# An antibody Fv against a YCII-related domain

The target is a YCII-related domain-containing protein, or one domain of it.

Target sequence: MYLVVGEQQMPAGTPEARRAQYAHMAEVVRQSPGFVRGWWGSDEADQEIGHALVVLDSREHALEFAATVARYVPDLRLRVVAVDVTASAP

The binder is an antibody Fv with a heavy chain (HC) and a light chain (LC), each numbered sequentially.

Starting design: VH: QVQLVQSGAEVKKPGASVKVSCKASGYVSSTYIIHWVRQAPGQGLEWMGRIFPVLGIIKYAPRLQDRVTMTRDTSTSTVYMELSSLRSEDTAVYYCARELKWSRDGFDVWGQGTTVTVSS VL: DVVMTQSPLSLPVTLGQPASISCKSSQSLLDSLGKTFLNWFQQRPGQSPRRLIYKVSNRASGVPDRFSGSGSGTDFTLKISRVEAEDVGVYYCMQSEHDPWTFGQGTRLEIK

Here is the predicted structure of the unmutated complex.
């Protein structure tokens, strides 16, 4: 599995407007080939910074996803991470 | 079976503006991008830009960016293209066209076209 | 801007014979992941364009298998194995790798 980690400068607005935009992004992203799971949220220290963590099922899907999002979504910084170890609560 | 239905033909004078609408008919996914493409009489196709209505993300063709504005009304599944400071060379059929999601696979659905005539 | 150059611009073809249209781009249409973003459209007289081919060689839904695409990098070809009367129209290539997206000049296919 692969993790794509992104951060984006969000437009100024209310917390409700930011949450709506995250929901829209999640709707678009969850339809990507190989999508497994994702999280979207605001930086605790600066609510105008949005974070996203997206799990994809393969390297190919993760790289395609990251390249595509980077072309269409402005002001986005991305990292692609190969997941070597996972852990869950007992 | 998605259809893109555009507003009707327009006749304008130089210096005016025109606003063309494009409504997605039938139920559509929220994950599509609307592009605008125009075709002057007897000429080829020119890409004008795109809008991703769900996300509010827009990209204009650099040659037109000072004169074109794209907007959306997500409650009615409608996007708009407005071209200002019209010239006779803006006479064309204006198409909206759908890119499915961010596939970059061109356009799977085209509107019927809107003829805009700019004449003195 | 990426310049897309089609040849020939006019293509008279005998019914039932093959047809071939060349499209060349001024820059590579290959992305960093090995995908190539070259598309073909058909515009019949008086109609909106319709997509024939995407990503070089993939036929769009409802497009007859007599249409095929090939090529790589900067050189691409659309082929019609046996031209039918309904194939009359103008054919455009379009690149979707670089902004702005750009079209070829069009190739007018006619039955002679």
């Amino acid at each position: 599995m692969y993790l794509v980690v992104g951060e984006q400068q969000m437009p100024a607005g209310t917390p409700e407007a930011r949450r709506a935009q995250y929901a829209h992004m999640a709707e678009v992203v969850r339809q990507s080939p190989g999508f497994v799971r994702g999280w979207w949220g605001s930086d605790e220290a600066d609510q105008e910074i949005g974070h996203a963590l997206v799990v994809l099922d393969s390297r190919e899907h993760a790289l395609e996803f990251a390249a595509t999002v980077a072309r269409y979504v402005p002001d986005l910084r991305l990292r692609v991470v190969a997941v070597d170890v996972t852990a869950s609560a007992p | 079976q998605v259809q893109l239905v555009q507003s009707g033909a327009e006749v304008k004078k130089p210096g005016a503006s025109v606003k063309v609408s494009c409504k997605a008919s039938g139920y559509v996914s929220s994950t599509y991008i609307i592009h605008w493409v125009r075709q002057a009489p007897g000429q080829g196709l020119e890409w004008m830009g795109r809008i991703f209505p769900v996300l509010g993300i827009i990209k204009y063709a650099p040659r037109l960016q000072d004169r074109v504005t794209m907007t959306r009304d997500t409650s009615t599944s409608t996007v708009y293209m407005e071209l200002s400071s019209l010239r006779s060379e803006d006479t064309a059929v204006y198409y909206c066209a759908r890119e499915l999601k961010w596939s970059r696979d061109g356009f799977d659905v085209w509107g019927q076209g809107t003829t805009v005539t700019v004449s003195s | 801007d990426v310049v897309m150059t089609q040849s020939p611009l006019s293509l008279p073809v005998t019914l039932g014979q093959p047809a071939s249209i060349s499209c060349k781009s001024s820059q590579s249409l290959l992305d960093s992941l090995g995908k190539t973003f070259l598309n073909w459209f058909q515009q019949r007289p008086g109609q909106s364009p319709r997509r024939l081919i995407y990503k070089v060689s993939n036929r769009a839904s409802g497009v007859p298998d007599r249409f095929s695409g090939s090529g790589s990098g900067t050189d691409f070809t659309l082929k019609i194995s046996r031209v039918e009367a309904e194939d009359v129209g103008v054919y455009y290539c379009m690149q979707s790798e670089h902004d702005p997206w750009t079209f070829g000049q069009g190739t007018r296919l006619e039955i002679k």

The site spans two helical stretches of the target, Gln21 to Gln31 and Leu63 to Tyr72, plus loop residues Ser32, Pro33, Val73 and Pro74. All structures and outcomes here come from computation, not experiment.

Each variant is built on and compared with the reference, the best design so far. Binder residues carry HC or LC, and unprefixed residues belong to the target.

## Around Arg71 and Tyr72

Problem: HC Lys101 only grazes Val28, Gln31 and Ser32. In what direction, if any, would HC K101M move binding?

Solution: Sharply upward, by prediction, and this variant becomes the reference. The methionine packs against Val28, Thr68 and Tyr72, while HC Trp102 leaves Tyr72 for Gln31 and a hydrogen bond to the Val28 backbone. A flexible nonpolar side chain probably suits this largely hydrophobic patch between the helices better than a charged one.

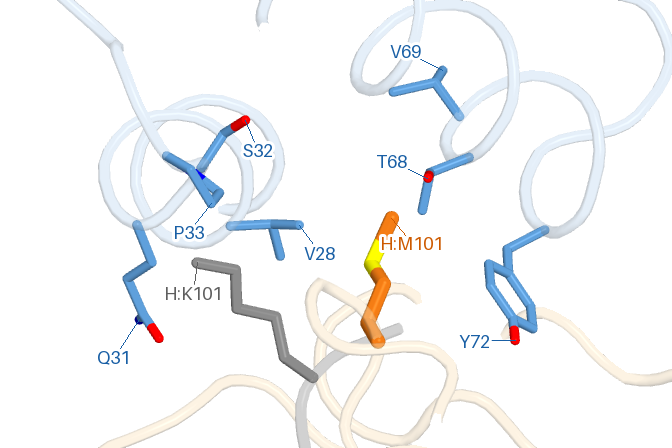
HC K101M, with the old side chain gray, the new one orange, and target residues including Val28, Thr68 and Tyr72 blue. Dashes in these pictures mark polar contacts in a single prediction; the discussion ignores those that don't recur across predictions.

Problem: LC Glu97 makes a salt bridge and a backbone hydrogen bond with Arg71. Does the LC E97L variant bind more tightly or more loosely than the reference?

Solution: Neither; it is predicted to bind about as well, so the reference stays. Leucine keeps the backbone bond, and LC Asp99 takes over the salt bridge, which may offset the loss.

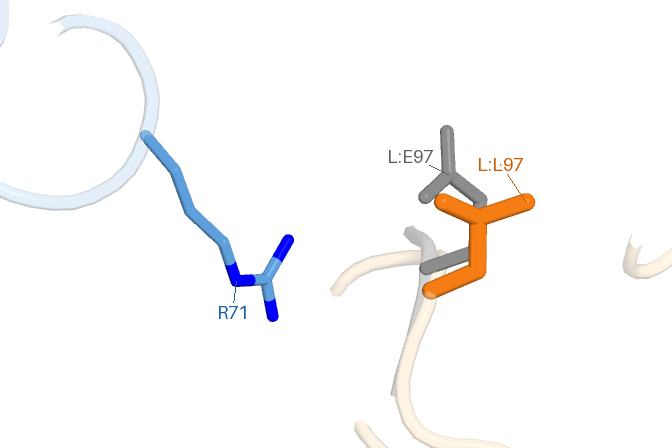
LC E97L beside target Arg71.

Problem: HC Ile33 rests on Tyr72, and LC Glu97 pairs with Arg71. How would you describe the impact of HC I33Y with LC E97Y?

Solution: Strongly negative, the prediction says. No reliable bound arrangement emerges, so there are no new contacts to read. Two bulky rings may crowd this region, but neither can be blamed alone.

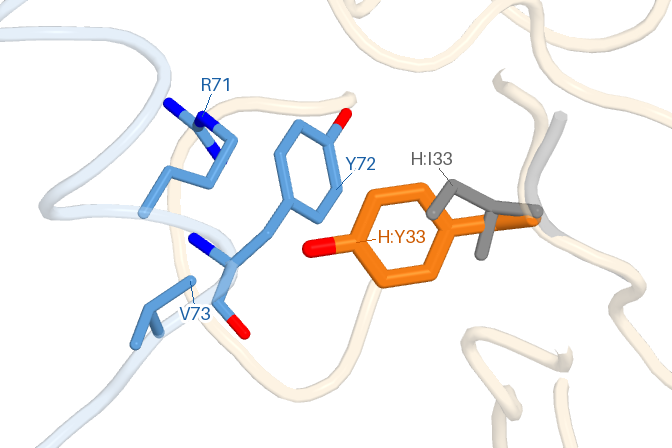
HC I33Y laid onto the reference pose, near target Arg71, Tyr72 and Val73.

Problem: HC Thr31 contacts Val28 and hydrogen-bonds to Gln31, while HC Arg104 lies against Thr68 and the like-charged Arg71. Is HC T31A with HC R104Q a neutral change?

Solution: No, it is predicted to be beneficial, and both substitutions are carried forward. The new residues only brush those partners, and LC Glu97 loses its backbone bond to Arg71. Relief of repulsion between the arginines is a plausible reason, though neither substitution is tested alone.

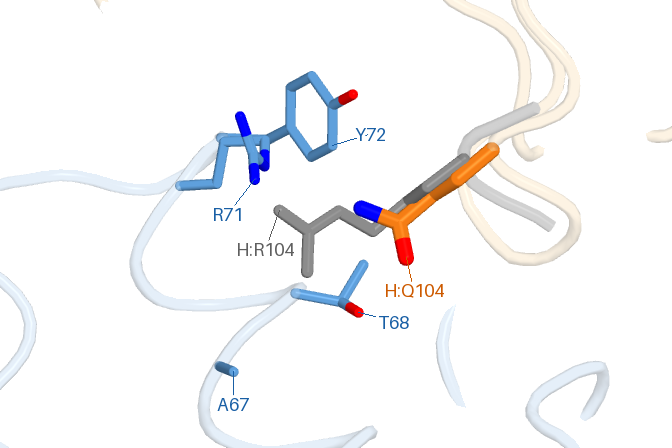
HC R104Q with target Ala67, Thr68, Arg71 and Tyr72.

## The patch at His24 and Met25

Problem: HC Val54 touches His24 and Val28, while HC Leu55 covers His24 and Met25 and makes a backbone hydrogen bond with Gln21. Does HC V54N with HC L55H give the target a stronger partner?

Solution: No, a far weaker one is predicted, with no dependable placement on the target. Making the tip of HC CDR2 polar probably sacrifices hydrophobic packing on this helix.

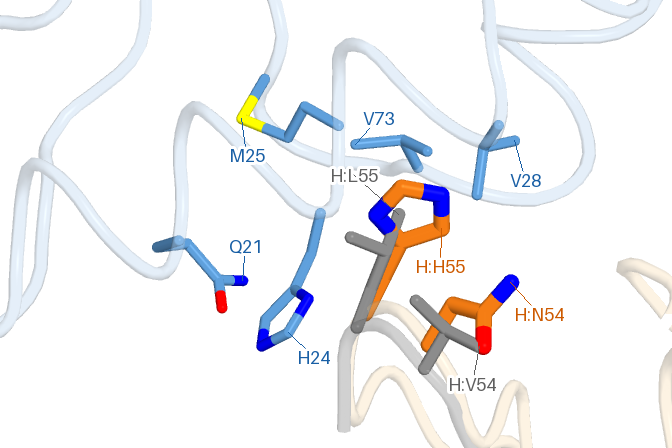
HC V54N and L55H overlaid on the reference pose, near target Gln21, His24, Met25 and Val28.

Problem: How would you rate HC L55K, which replaces only the leucine lying on His24 and Met25?

Solution: Very harmful to predicted binding, and the complex cannot be modelled with confidence. Lysine could in principle keep the backbone bond, so the likelier cost is a charge where nonpolar packing is needed.

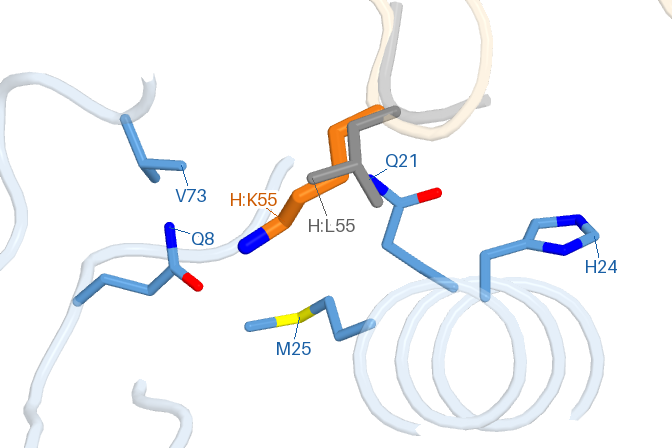
HC L55K laid onto the reference pose, near target Gln21, His24 and Met25.

## Tyr72 and the surrounding rim

Problem: HC Glu99 lies against Tyr72 and hydrogen-bonds to it. Which way, if any, would HC E99L move binding?

Solution: Predicted binding stays put, and so does the reference. Leucine loses the hydrogen bond but still meets the ring. Elsewhere, HC Leu55 gains Val28 and HC Phe52 loses Tyr72. The bond may be worth little more than the cost of stripping water from glutamate.

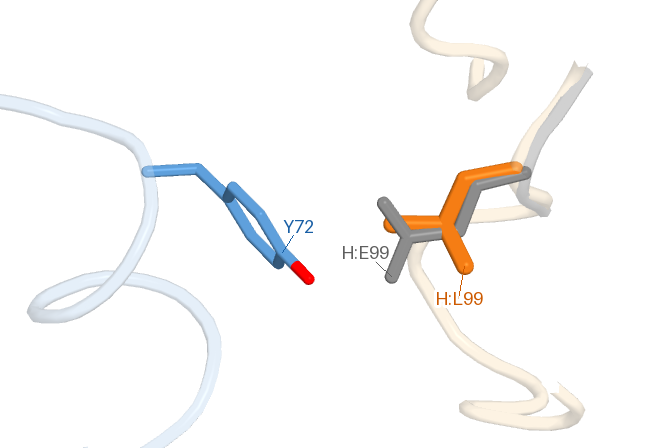
HC E99L beside target Tyr72.

Problem: HC Ser29 hydrogen-bonds to Gln31, and HC Ile57 sits on Val73 and Pro74. Does HC S29Y with HC I57M tighten or loosen binding?

Solution: It is expected to loosen it greatly, and the bound position becomes uncertain. Losing serine's hydrogen bond or isoleucine's branched shape could each be responsible.

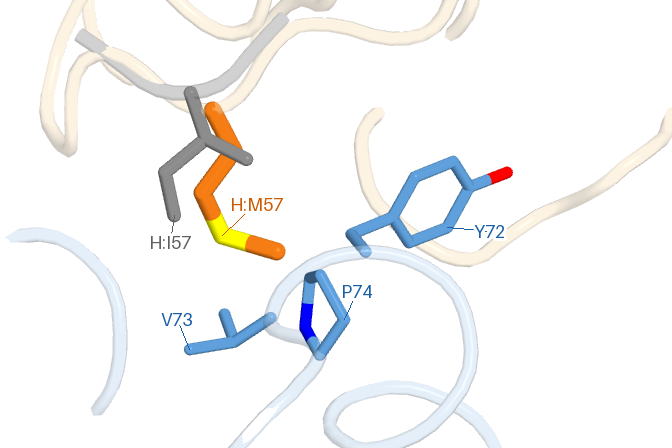
HC I57M overlaid on the reference pose, near target Tyr72, Val73 and Pro74.

Problem: HC Ile33 contacts Tyr72, and HC Met101 nestles among Val28, Thr68, Val69 and Tyr72. What is the impact of HC I33Y with HC M101Q?

Solution: Strongly negative, as computed, with no trustworthy complex. Glutamine may be too polar for this patch, but I33Y also appears in an earlier losing pair and could itself be the cause.

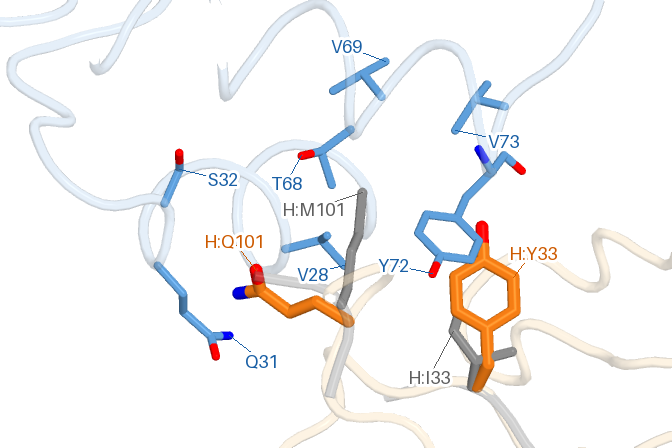
HC I33Y and M101Q laid onto the reference pose, near target Val28, Thr68, Val69 and Tyr72.

Problem: HC Phe52 packs against Val28 and Tyr72, while LC Phe37 just reaches Arg71. Is HC F52K with LC F37R neutral for binding?

Solution: No, it is predicted to be highly detrimental, and no convincing pose is found. Plausibly, lysine is a poor replacement for the ring, arginine repels Arg71, or both.

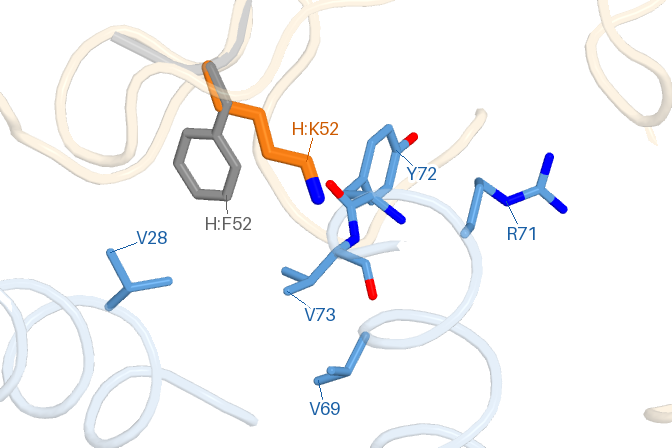
HC F52K overlaid on the reference pose, near target Val28, Arg71 and Tyr72.

## HC CDR1 and CDR2

Problem: HC Ala31 lightly touches Val28 and Gln31. Does HC A31D give the target a stronger partner than the reference?

Solution: No, a much weaker one in the model. Aspartate packs against Gln31, but HC Ser29 loses its hydrogen bond there, HC Phe52 loses Tyr72 and HC Met101 loses Val69. A charge at this edge seems to unsettle packing in the center.

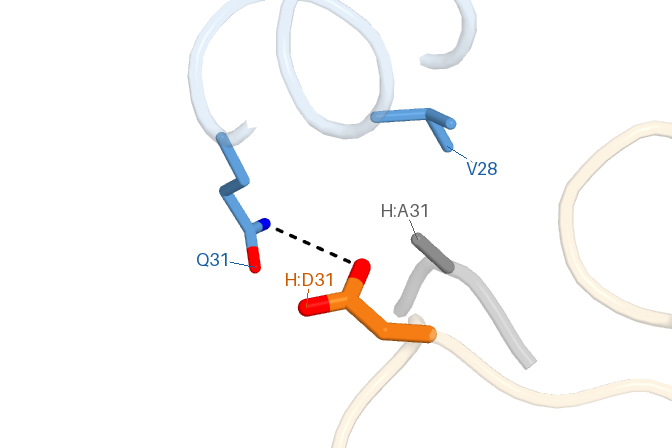
HC A31D with target Val28 and Gln31.

Problem: HC Arg50 leans on Tyr72, and HC Phe52 on both Val28 and Tyr72. How would you rate HC R50K with HC F52Y?

Solution: Very harmful, by prediction, leaving no reliable contacts to explain why. Both substitutions are conservative, but the fit may need arginine's flat end group or lack room for an extra hydroxyl.

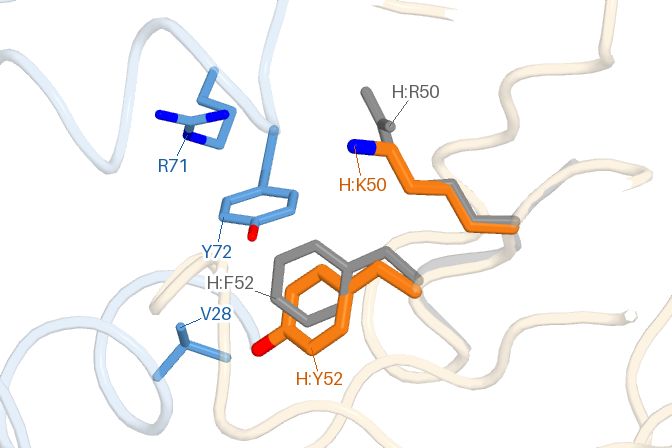
HC R50K and F52Y laid onto the reference pose, near target Val28, Arg71 and Tyr72.

Problem: HC Ala31 skims Val28 and Gln31, and HC Gly56 has no lasting target contact. In what direction would HC A31S with HC G56N move binding?

Solution: Steeply downward, as modelled. Serine gains a hydrogen bond to Gln31 and asparagine makes no steady contact, while HC Met101 loses Thr68 and Val69 and HC Phe52 loses Tyr72. The lost packing probably outweighs the new bond. Either serine or a loop reshaped without its glycine could cause the shift.

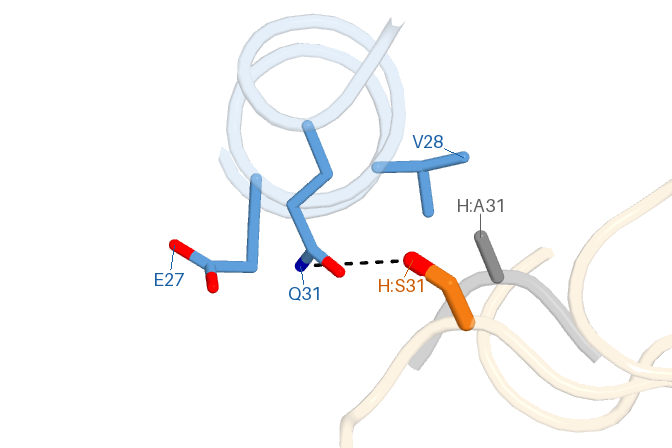
HC A31S with target Glu27, Val28 and Gln31.

Problem: HC Ala31 grazes Val28 and Gln31, and HC Phe52 spans Val28 and Tyr72. Does the variant with HC A31V and HC F52E bind more tightly or more loosely?

Solution: Far more loosely, according to the prediction. Valine meets His24, Glu27 and Val28, and glutamate hydrogen-bonds to His24, but HC Ser29 and HC Ser30 both lose their bonds to Gln31. The binder appears to shift, and its new contacts probably fail to repay these bonds and the lost aromatic packing.

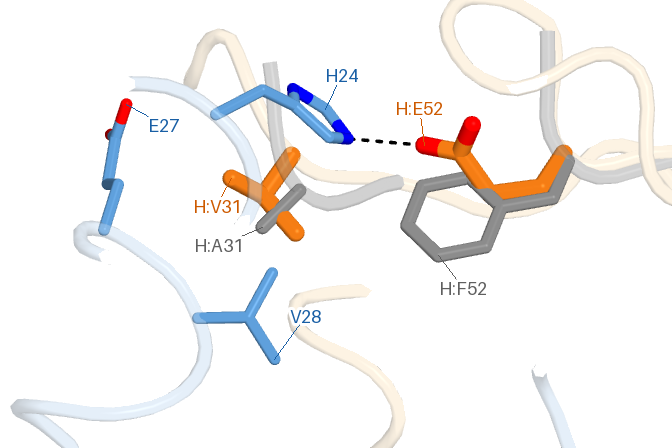
HC A31V and F52E, with the old binder laid onto the new pose, near target His24, Glu27 and Val28.

## The two CDR3 loops

Problem: HC Glu99 packs and hydrogen-bonds with Tyr72, and LC Glu97 forms a salt bridge with Arg71. How would you describe the impact of HC E99L with LC E97L?

Solution: Positive for predicted binding, and this variant becomes the reference. HC Leu99 stays against Tyr72, LC Leu97 hardly reaches Arg71, and HC Gln104 now hydrogen-bonds to Thr68, Arg71 and Tyr72. Removing both acids may free Arg71 and Tyr72 for that glutamine. Each substitution is neutral singly, although LC E97L is tried alone only with HC Arg104 present, so the gain seems to depend on neighboring residues.

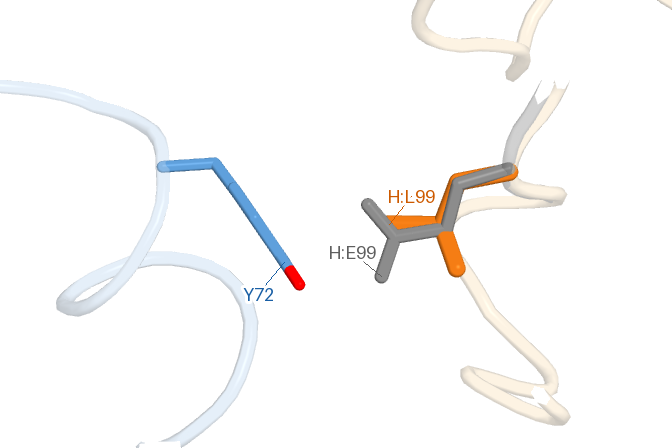
HC E99L next to target Tyr72.

## The whole interface

The best design carries HC T31A, E99L, K101M and R104Q with LC E97L. It is predicted to bind far better than the start, and its interface is modelled with confidence.

Final design: VH: QVQLVQSGAEVKKPGASVKVSCKASGYVSSAYIIHWVRQAPGQGLEWMGRIFPVLGIIKYAPRLQDRVTMTRDTSTSTVYMELSSLRSEDTAVYYCARLLMWSQDGFDVWGQGTTVTVSS VL: DVVMTQSPLSLPVTLGQPASISCKSSQSLLDSLGKTFLNWFQQRPGQSPRRLIYKVSNRASGVPDRFSGSGSGTDFTLKISRVEAEDVGVYYCMQSLHDPWTFGQGTRLEIK

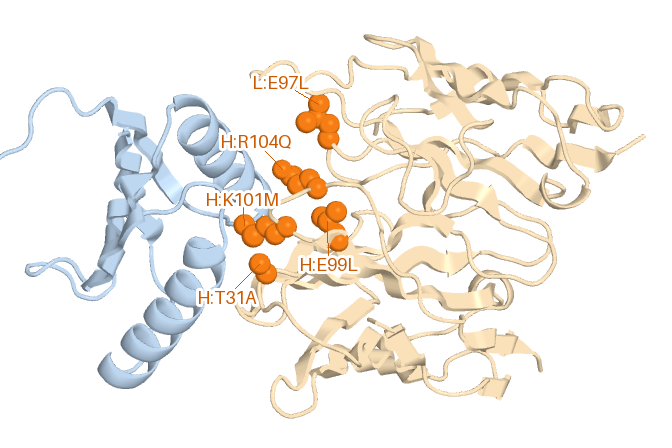
The final complex, with the target pale blue, the binder pale orange and side chains that differ from the start as orange spheres.

The predictions favor a nonpolar center. HC Met101, the clearest single gain, and HC Trp102 together cover Val28, Thr68, Val69 and Tyr72, while HC Ile33, HC Arg50 and HC Leu99 also pack around Tyr72. HC CDR2 fares best with aromatic HC Phe52 on Val28, aliphatic HC Val54 and HC Leu55 near His24, and HC Ile57 on Val73 and Pro74. Of these CDR2 residues, only HC Leu55 is tested alone.

Around that center, the favored contacts are mostly uncharged. HC Gln104 and the LC Ser96 contact through the backbone provide hydrogen bonds at Arg71, with LC Phe37 packed alongside. HC Ser29 and HC Ser30 bond to Gln31, next to a small HC Ala31. At the edge, LC Leu33 covers Leu63 and Glu64, and LC Lys35 keeps a salt bridge with Glu64.

The predictions argue against lysine at HC 55 or HC 101 and aspartate at HC 31. Less certainly, because the evidence comes from paired substitutions, they also disfavor extra positive charge near Arg71, tyrosine at HC 33 and replacing HC Phe52.